Q: What chemical problem does this site pose?

A: The target, a YCII-related domain-containing protein from Actinomycetes, presents a helical surface rich in methionine and other nonpolar residues, next to strands and loops. Charged side chains lie among the greasy ones, so a binder has to cover hydrophobic surface while accommodating both acids and bases.

Q: The target sequence is: MSKYMLIMRGTDESNAAMMANIDEMMATSRQFIEDLLKAGVYVGAEGLDDPQQGVVVDFSGETPVVTDGPYGETKELFGGYFLVDVASKAEAVEWAKRVPAAPGAKVEVRRVPGSDEVPQ

The starting design, an 89-residue minibinder, is: SNLTPEEQNELEIEKEEMFKSALTFFHNKFLYYYNLAYAALKALEGMPGTPENIAEAERSRKSLRKQAAFLRDVQKDIDDTQADIDARR

Predicted structure:
């Protein structure tokens, strides 16, 4: 069993599509969460606040620079994730295919190494 | 079940904490979209009152009312779940 993060990534286009079909997206997202819980694979999830409420600390120069608002493209700034505990990457990908997502959205699947993993 | 009443209660608390966490994520995700739609409606209401703009504004208001009701129901489920957790501890 390994934990996988299902990272939800949007675009301006996918956000517009989400808003145009919001009732359906709310219902299918609730069902998806219930499916994860029923399967016993749900570990956690977080959704982020409005990107305009964020702050970026940039270490590129000699001293850190603080900038209000989002750093990246708007689509990447409305991030959220599910954390699931499953038997394989293939199983995590099957769950990722079921994430309710508007056209143009993407789900990135990343393995979270266990705290007990030892380098060989 | 071979679990003691206390062990069964602890399992139910864990299940409810996971459910609350999932509902909180769901609530926060769709509150963001609600706020975007609300801002878009306010911008539309500032535009000329053409038949097209009036009709679109009414569709948006209807959708926002449904979204708000759904989010209130989710918040109630979160609050009820927390109350049950508190009662079990």
């Amino acid at each position: 069993m390994s934990k996988y993060m299902l990272i939800m990534r949007g675009t301006d286009e996918s956000n517009a599509a989400m808003m145009a079909n919001i009732d359906e997206m709310m219902a299918t997202s609730r069902q998806f969460i219930e499916d994860l819980l029923k399967a016993g694979v749900y570990v956690g999830a977080e959704g982020l606040d409005d990107p305009q409420q964020g702050v970026v600390v940039d270490f590129s120069g000699e001293t850190p620079v603080v900038t209000d608002g989002p750093y990246g493209e708007t689509k990447e700034l409305f991030g959220g994730y599910f954390l699931v505990d499953v038997a394989s990457k293939a199983e995590a990908v099957e769950w990722a295919k079921r994430v309710p997502a508007a056209p143009g959205a993407k789900v990135e699947v990343r393995r979270v190494p266990g705290s007990d993993e030892v380098p060989q | 079940s071979n679990l003691t009443p206390e062990e069964q209660n602890e399992l139910e608390i864990e299940k409810e904490e996971m459910f609350k966490s999932a509902l909180t994520f769901f609530h926060n995700k769709f509150l963001y979209y609600y706020n975007l739609a609300y801002a878009a409606l306010k911008a539309l209401e500032g535009m000329p009152g053409t038949p097209e703009n009036i009709a679109e504004a009414e569709r948006s208001r209807k959708s926002l009312r449904k979204q708000a009701a759904f989010l209130r129901d989710v918040q109630k489920d979160i609050d009820d779940t927390q109350a049950d957790i508190d009662a079990r501890r």

How are its variants judged?

A: Each is compared with the baseline, the best design so far. All structures and effects come from computation, with no experimental measurement.

Q: What does F30L do, in the binder's first helix?

A: It is predicted to bind far more weakly. F30 rests against target I22, M25, M26 and S29, whereas the leucine variant cannot be placed reliably on the target. The smaller side chain probably leaves this patch underfilled.

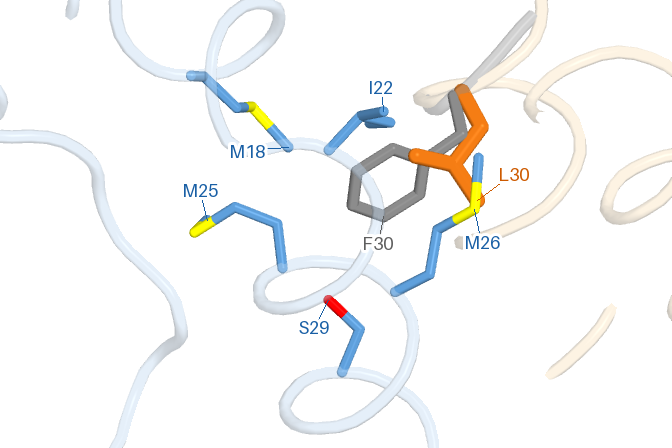
F30L is shown with the old side chain in gray, the new in orange, and target M18, I22, M25, M26 and S29 in blue. Throughout, dashed lines are the polar contacts of just the one model drawn; the description keeps to bonds found in a majority of the models.

Q: And M18L, earlier in that helix?

A: This variant is predicted to bind more tightly and becomes the baseline. Both side chains touch target Y42, so the contacts do not explain the gain. Leucine may have less flexibility to lose on binding.

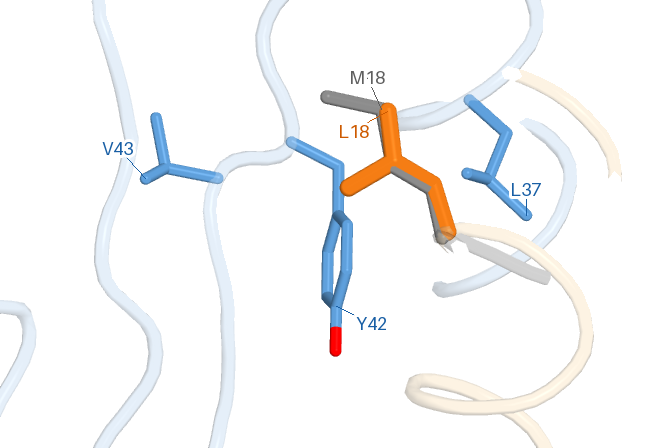
Binder M18L appears beside target L37, Y42 and V43.

Q: What about F19R, next door?

A: Much tighter binding is predicted, and the mutation is kept. Arginine preserves the contact with target L37 and adds a salt bridge to target E34, which plausibly outweighs its closeness to the positive target R30. Elsewhere, binder Y32 gains a hydrogen bond to the backbone of target D50, while binder L18 and S21 lose contact with target Y42.

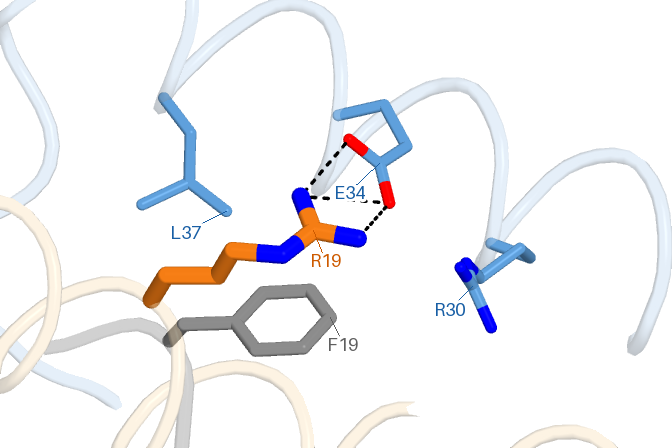
F19R is drawn with target R30, E34 and L37.

Q: How do F25I, F26Y and Y32R fare together in the first helix?

A: The variant is predicted to bind more weakly. F25 touches target I33, A45, E46 and F82, but isoleucine reaches only A45. R32 loses tyrosine's hydrogen bond to target D50 and only grazes D49. Y26 keeps its neighbors and adds a hydrogen bond to the backbone of target M26. The losses probably dominate, though no single mutation can be blamed.

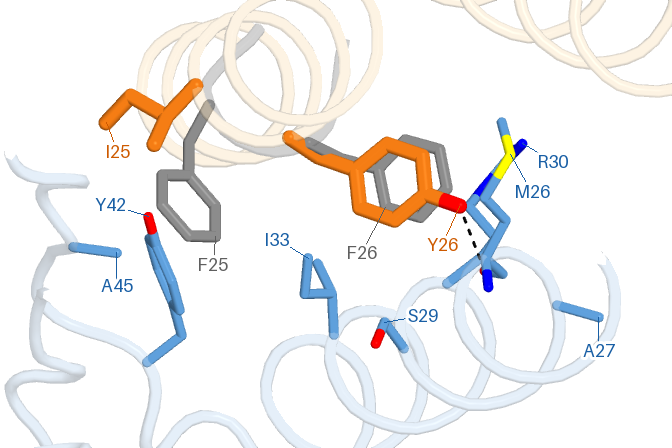
F26Y and F25I are shown among target residues including M26, R30, I33 and A45.

Q: What happens with E16L?

A: Predicted binding is about unchanged, so E16 stays. Neither side chain holds a lasting target contact from this first-helix position, although binder L18 now leans on target Y42 and V43.

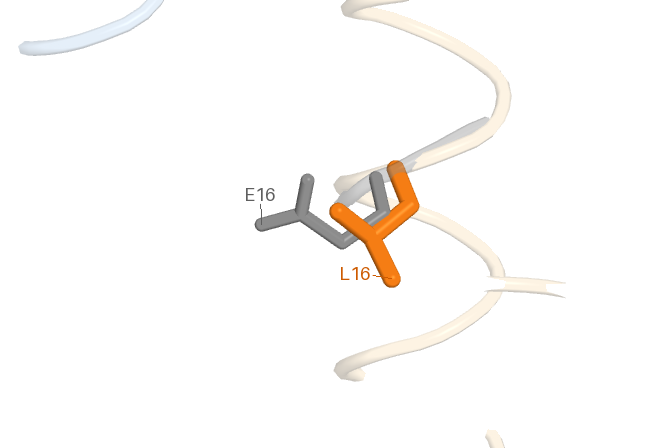
E16L is shown with no target residue near enough to draw.

Q: And D77W, in the second helix?

A: That variant is expected to bind far more weakly. Aspartate forms a salt bridge with target R30, and tryptophan can only lie against it. The bridge from binder R19 to target E34 also disappears. Bulk seems a poor substitute for charge pairing here.

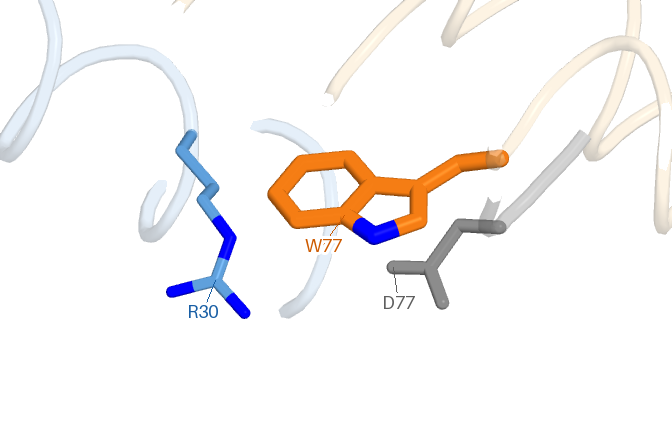
D77W appears next to target R30.

Q: What does K66R do in the same helix?

A: It leaves predicted binding much the same and is not kept. Lysine touches target D23, and arginine forms a salt bridge with it. Both are positive, so the exchange may add little.

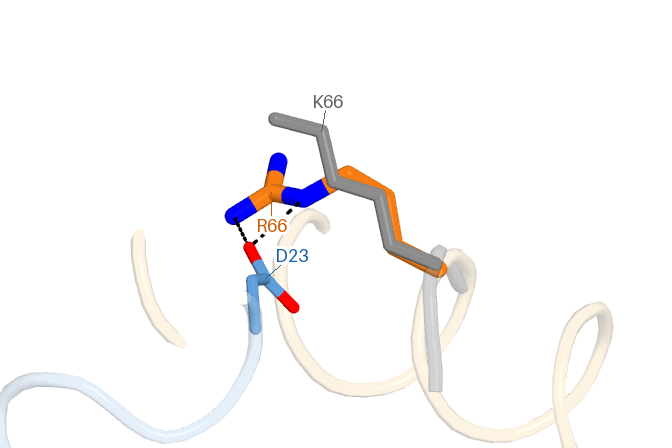
K66R is drawn with target D23.

Q: How about E14H, F26L and V74W together?

A: This combination is predicted to bind more tightly, and all three enter the baseline. L26 keeps target S29 and R30 but gives up phenylalanine's contacts with M26 and I33. On the second helix, W74 reaches target M26 and R30, where valine has no stable contact. Position 14 stays off the target. Tryptophan may cover surface that leucine vacates, but the contributions are not separated.

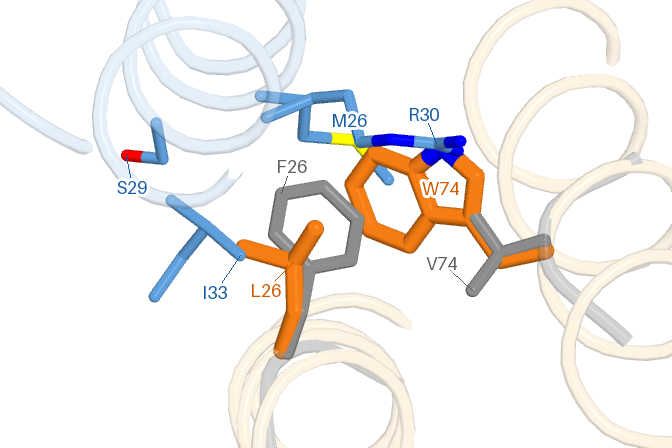
F26L and V74W are shown with target M26, S29, R30 and I33.

Q: What comes of L18V, F25N and W74E?

A: Weaker binding is predicted. V18 still meets target Y42, as L18 does in this baseline. N25 trades the ring's broad packing for a hydrogen bond to the backbone of target A45, while E74 leaves target M26 and only brushes R30. Lost nonpolar coverage is a likely cause, though it cannot be pinned on one position.

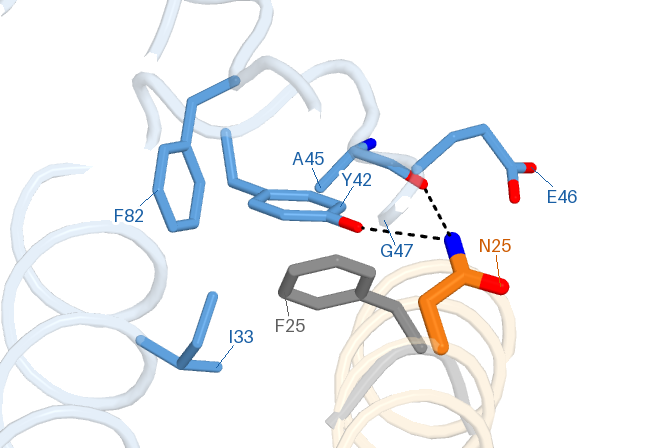
F25N appears with target I33, Y42, A45, E46, G47 and F82.

Q: And A22R, L23V and D77E?

A: Together they give a variant predicted to bind far more weakly. R22 keeps alanine's contacts with target I33, L37 and Y42 and pairs with E34, but approaches the positive R30. Binder R19 loses target E34 and L37, suggesting that the two first-helix arginines compete. V23 lets go of target R30, while E77 retains the salt bridge to it.

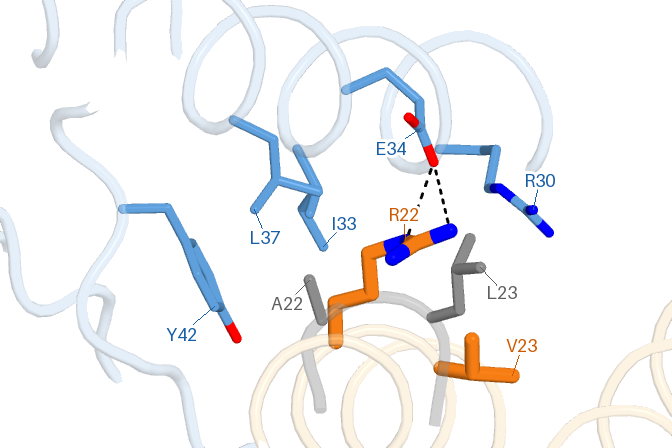
A22R and L23V are drawn with target R30, I33, E34, L37 and Y42.

Q: What does F30I do?

A: It is predicted to bind more weakly. Of the ring's target partners, only M26 remains, and binder L71 loses its own contact with that methionine. As with leucine, an aliphatic side chain seems unable to match phenylalanine's reach and flat face.

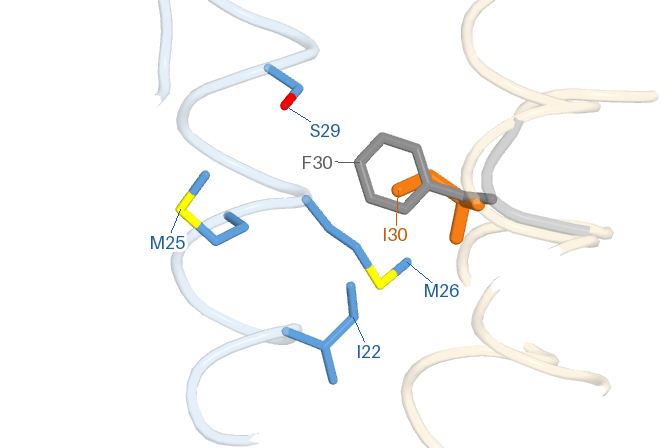
F30I is shown against target I22, M25, M26 and S29.

Q: And L23V alone?

A: Binding is predicted to be similar, and leucine stays. Valine scarcely reaches target R30, which leucine lies against, while binder L26 picks up target I33. This suggests that the earlier large loss involves A22R, D77E or the combination.

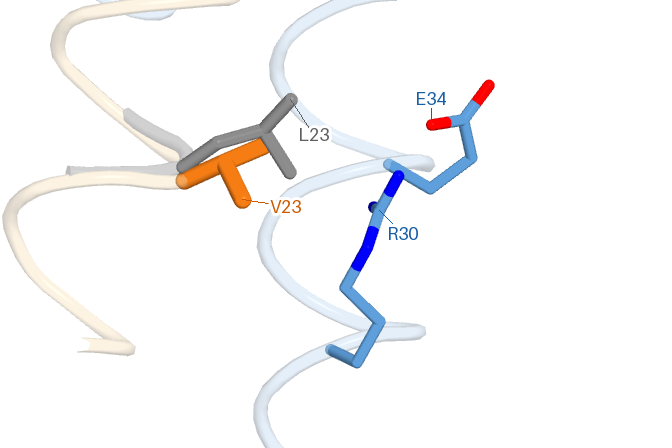
L23V appears with target R30 and E34.

Q: What about E12I, K62R and W74V?

A: No real shift in binding is predicted, so the baseline holds. Binder positions 12 and 62 have no persistent target contact either way. V74 loses target M26 and barely reaches R30, but binder F70 gains contact with R30, perhaps compensating. Tryptophan therefore cannot be assumed to explain the earlier gain.

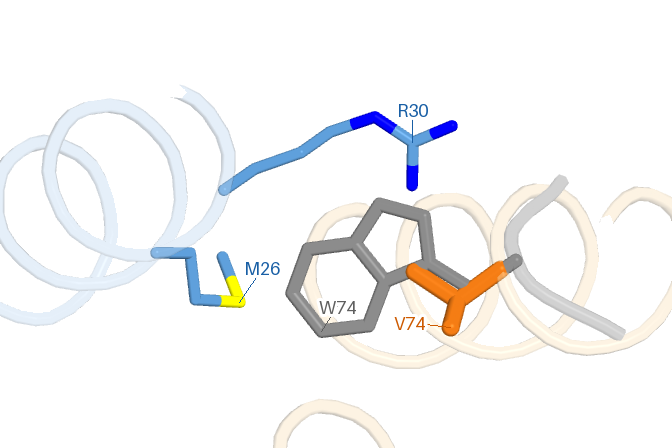
W74V is drawn with target M26 and R30.

Q: How does K66H fare?

A: It is predicted to bind about as tightly and is not adopted. Histidine forms a hydrogen bond with target D23, which lysine simply touches. This position appears to accept several polar side chains.

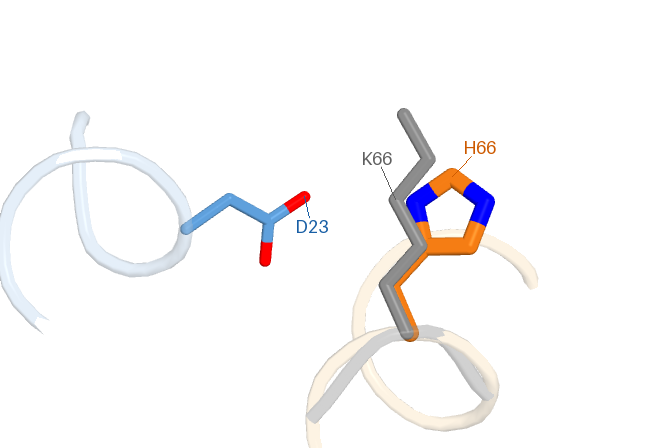
K66H is shown beside target D23.

Q: And Y33F, in the first helix?

A: Predicted binding holds steady, and tyrosine remains. Both rings lie against target M18 and M19, though phenylalanine loses I22. The hydroxyl seems dispensable on this nonpolar patch.

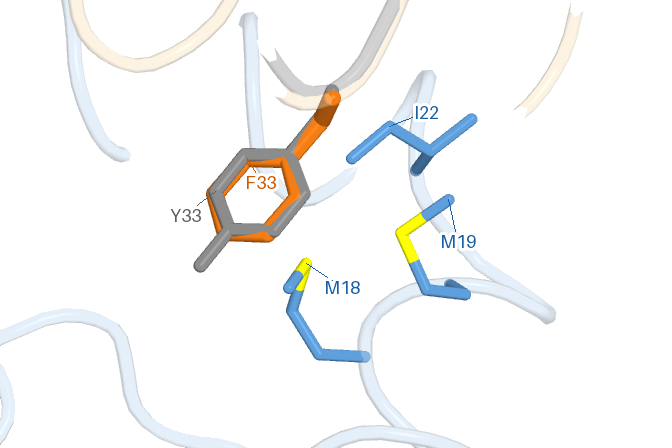
Y33F appears with target M18, M19 and I22.

Q: What does A55R do, in the second helix?

A: It makes little difference to predicted binding and is left out. Neither residue engages the target consistently, so the added charge presumably finds no partner there.

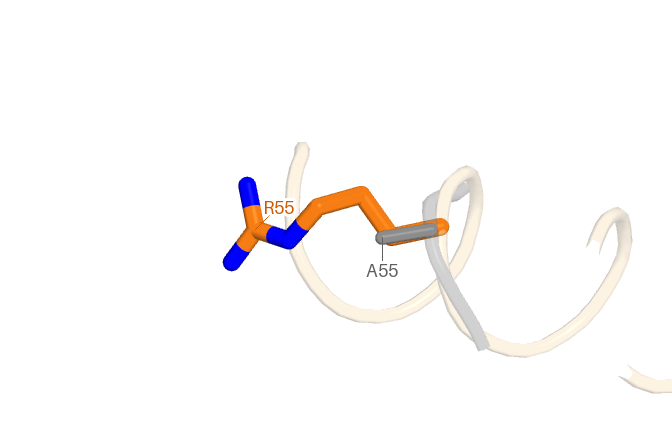
A55R is shown without target residues, as none is close enough.

Q: What if L18I, Y33F and K66H are combined?

A: The prediction is for comparable binding, so none is carried forward. I18 keeps leucine's contact with target Y42, F33 again covers target M18 and M19 without I22, and H66 again hydrogen-bonds to target D23. Each seems to do roughly its predecessor's job.

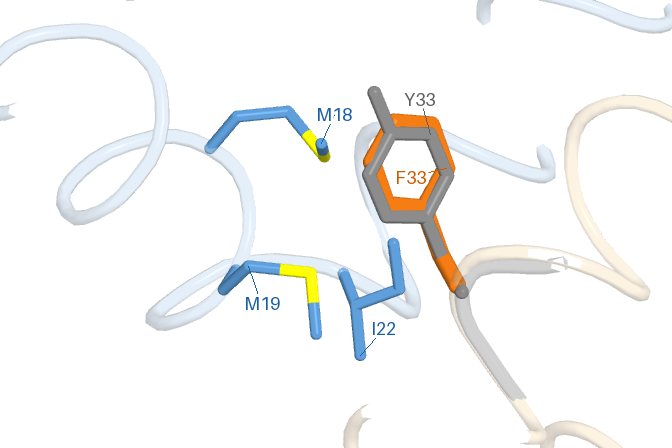
Y33F is drawn in this combination with target M18, M19 and I22.

Q: What happens with R19E?

A: Binding is predicted to be essentially unchanged, and arginine stays. Glutamate keeps target L37, losing both the salt bridge to target E34 and the like-charge encounter with R30. Those effects may cancel. Since either charge serves, the large gain from F19R may owe more to replacing phenylalanine with a flexible polar residue than to the bridge.

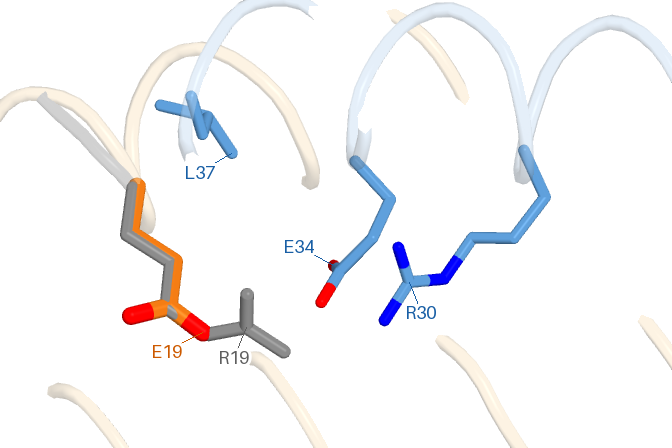
R19E appears with target R30, E34 and L37.

Q: And W74L?

A: This variant is predicted to bind about equally well, leaving the baseline in place. Leucine keeps target R30 but loses M26, while binder L26 gains target I33 and binder F70 gains target R30. As with valine, neighbors appear to adjust around a smaller residue.

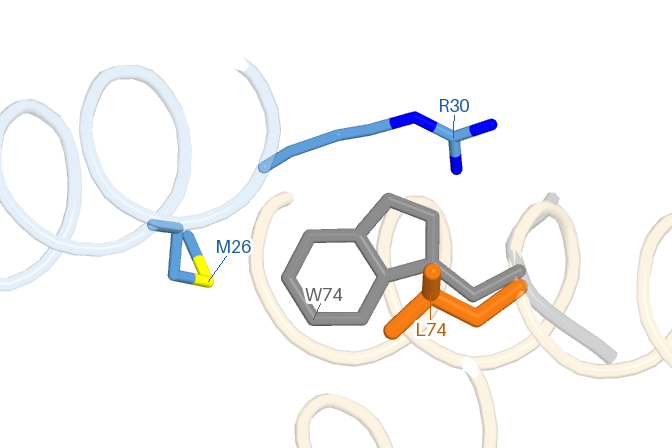
W74L is shown with target M26 and R30.

Q: Which design is best overall?

A: The one carrying E14H, M18L, F19R, F26L and V74W, which is predicted to bind far more tightly than the start and has a confidently modelled interface. Its sequence is: SNLTPEEQNELEIHKEELRKSALTFLHNKFLYYYNLAYAALKALEGMPGTPENIAEAERSRKSLRKQAAFLRDWQKDIDDTQADIDARR

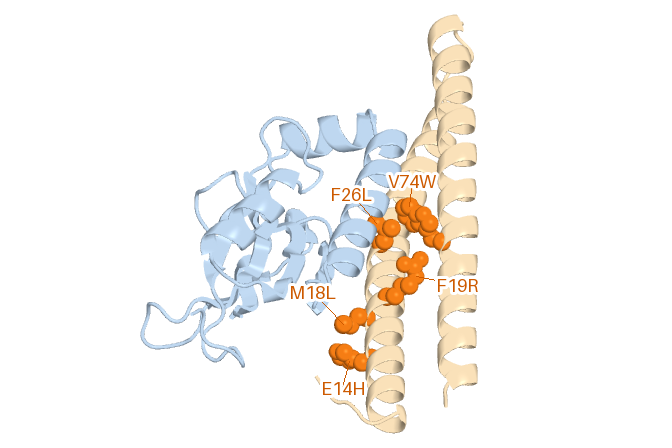
The whole complex shows the target in pale blue and the binder in pale orange, with side chains that differ from the start as orange spheres.

Q: What does this target want from a binder?

A: The predictions favor a nonpolar core with charge pairing beside it. The clearest preferences are phenylalanine at binder position 30, against target I22, M25 and M26, and aspartate at 77, opposite target R30. Binder F25 also seems important across the target's strands, and a small residue seems safer at 22, though both are changed only alongside other positions.

Around that core, the predictions favor a branched hydrophobic residue at binder position 18, near target Y42, and a long polar residue of either charge at 19. Binder L26 and W74 arrive in a favorable combination, yet 74 also accepts smaller nonpolar residues. Position 23 takes leucine or valine, 33 takes tyrosine or phenylalanine, and 66 takes lysine, arginine or histidine. Binder Q67, F70 and L71 help cover target M26, but their preferences are untested.

The predictions argue against shrinking F30 to an aliphatic residue, putting aromatics at 19 or 77, and, less certainly, removing the ring at 25 or crowding 22 with arginine.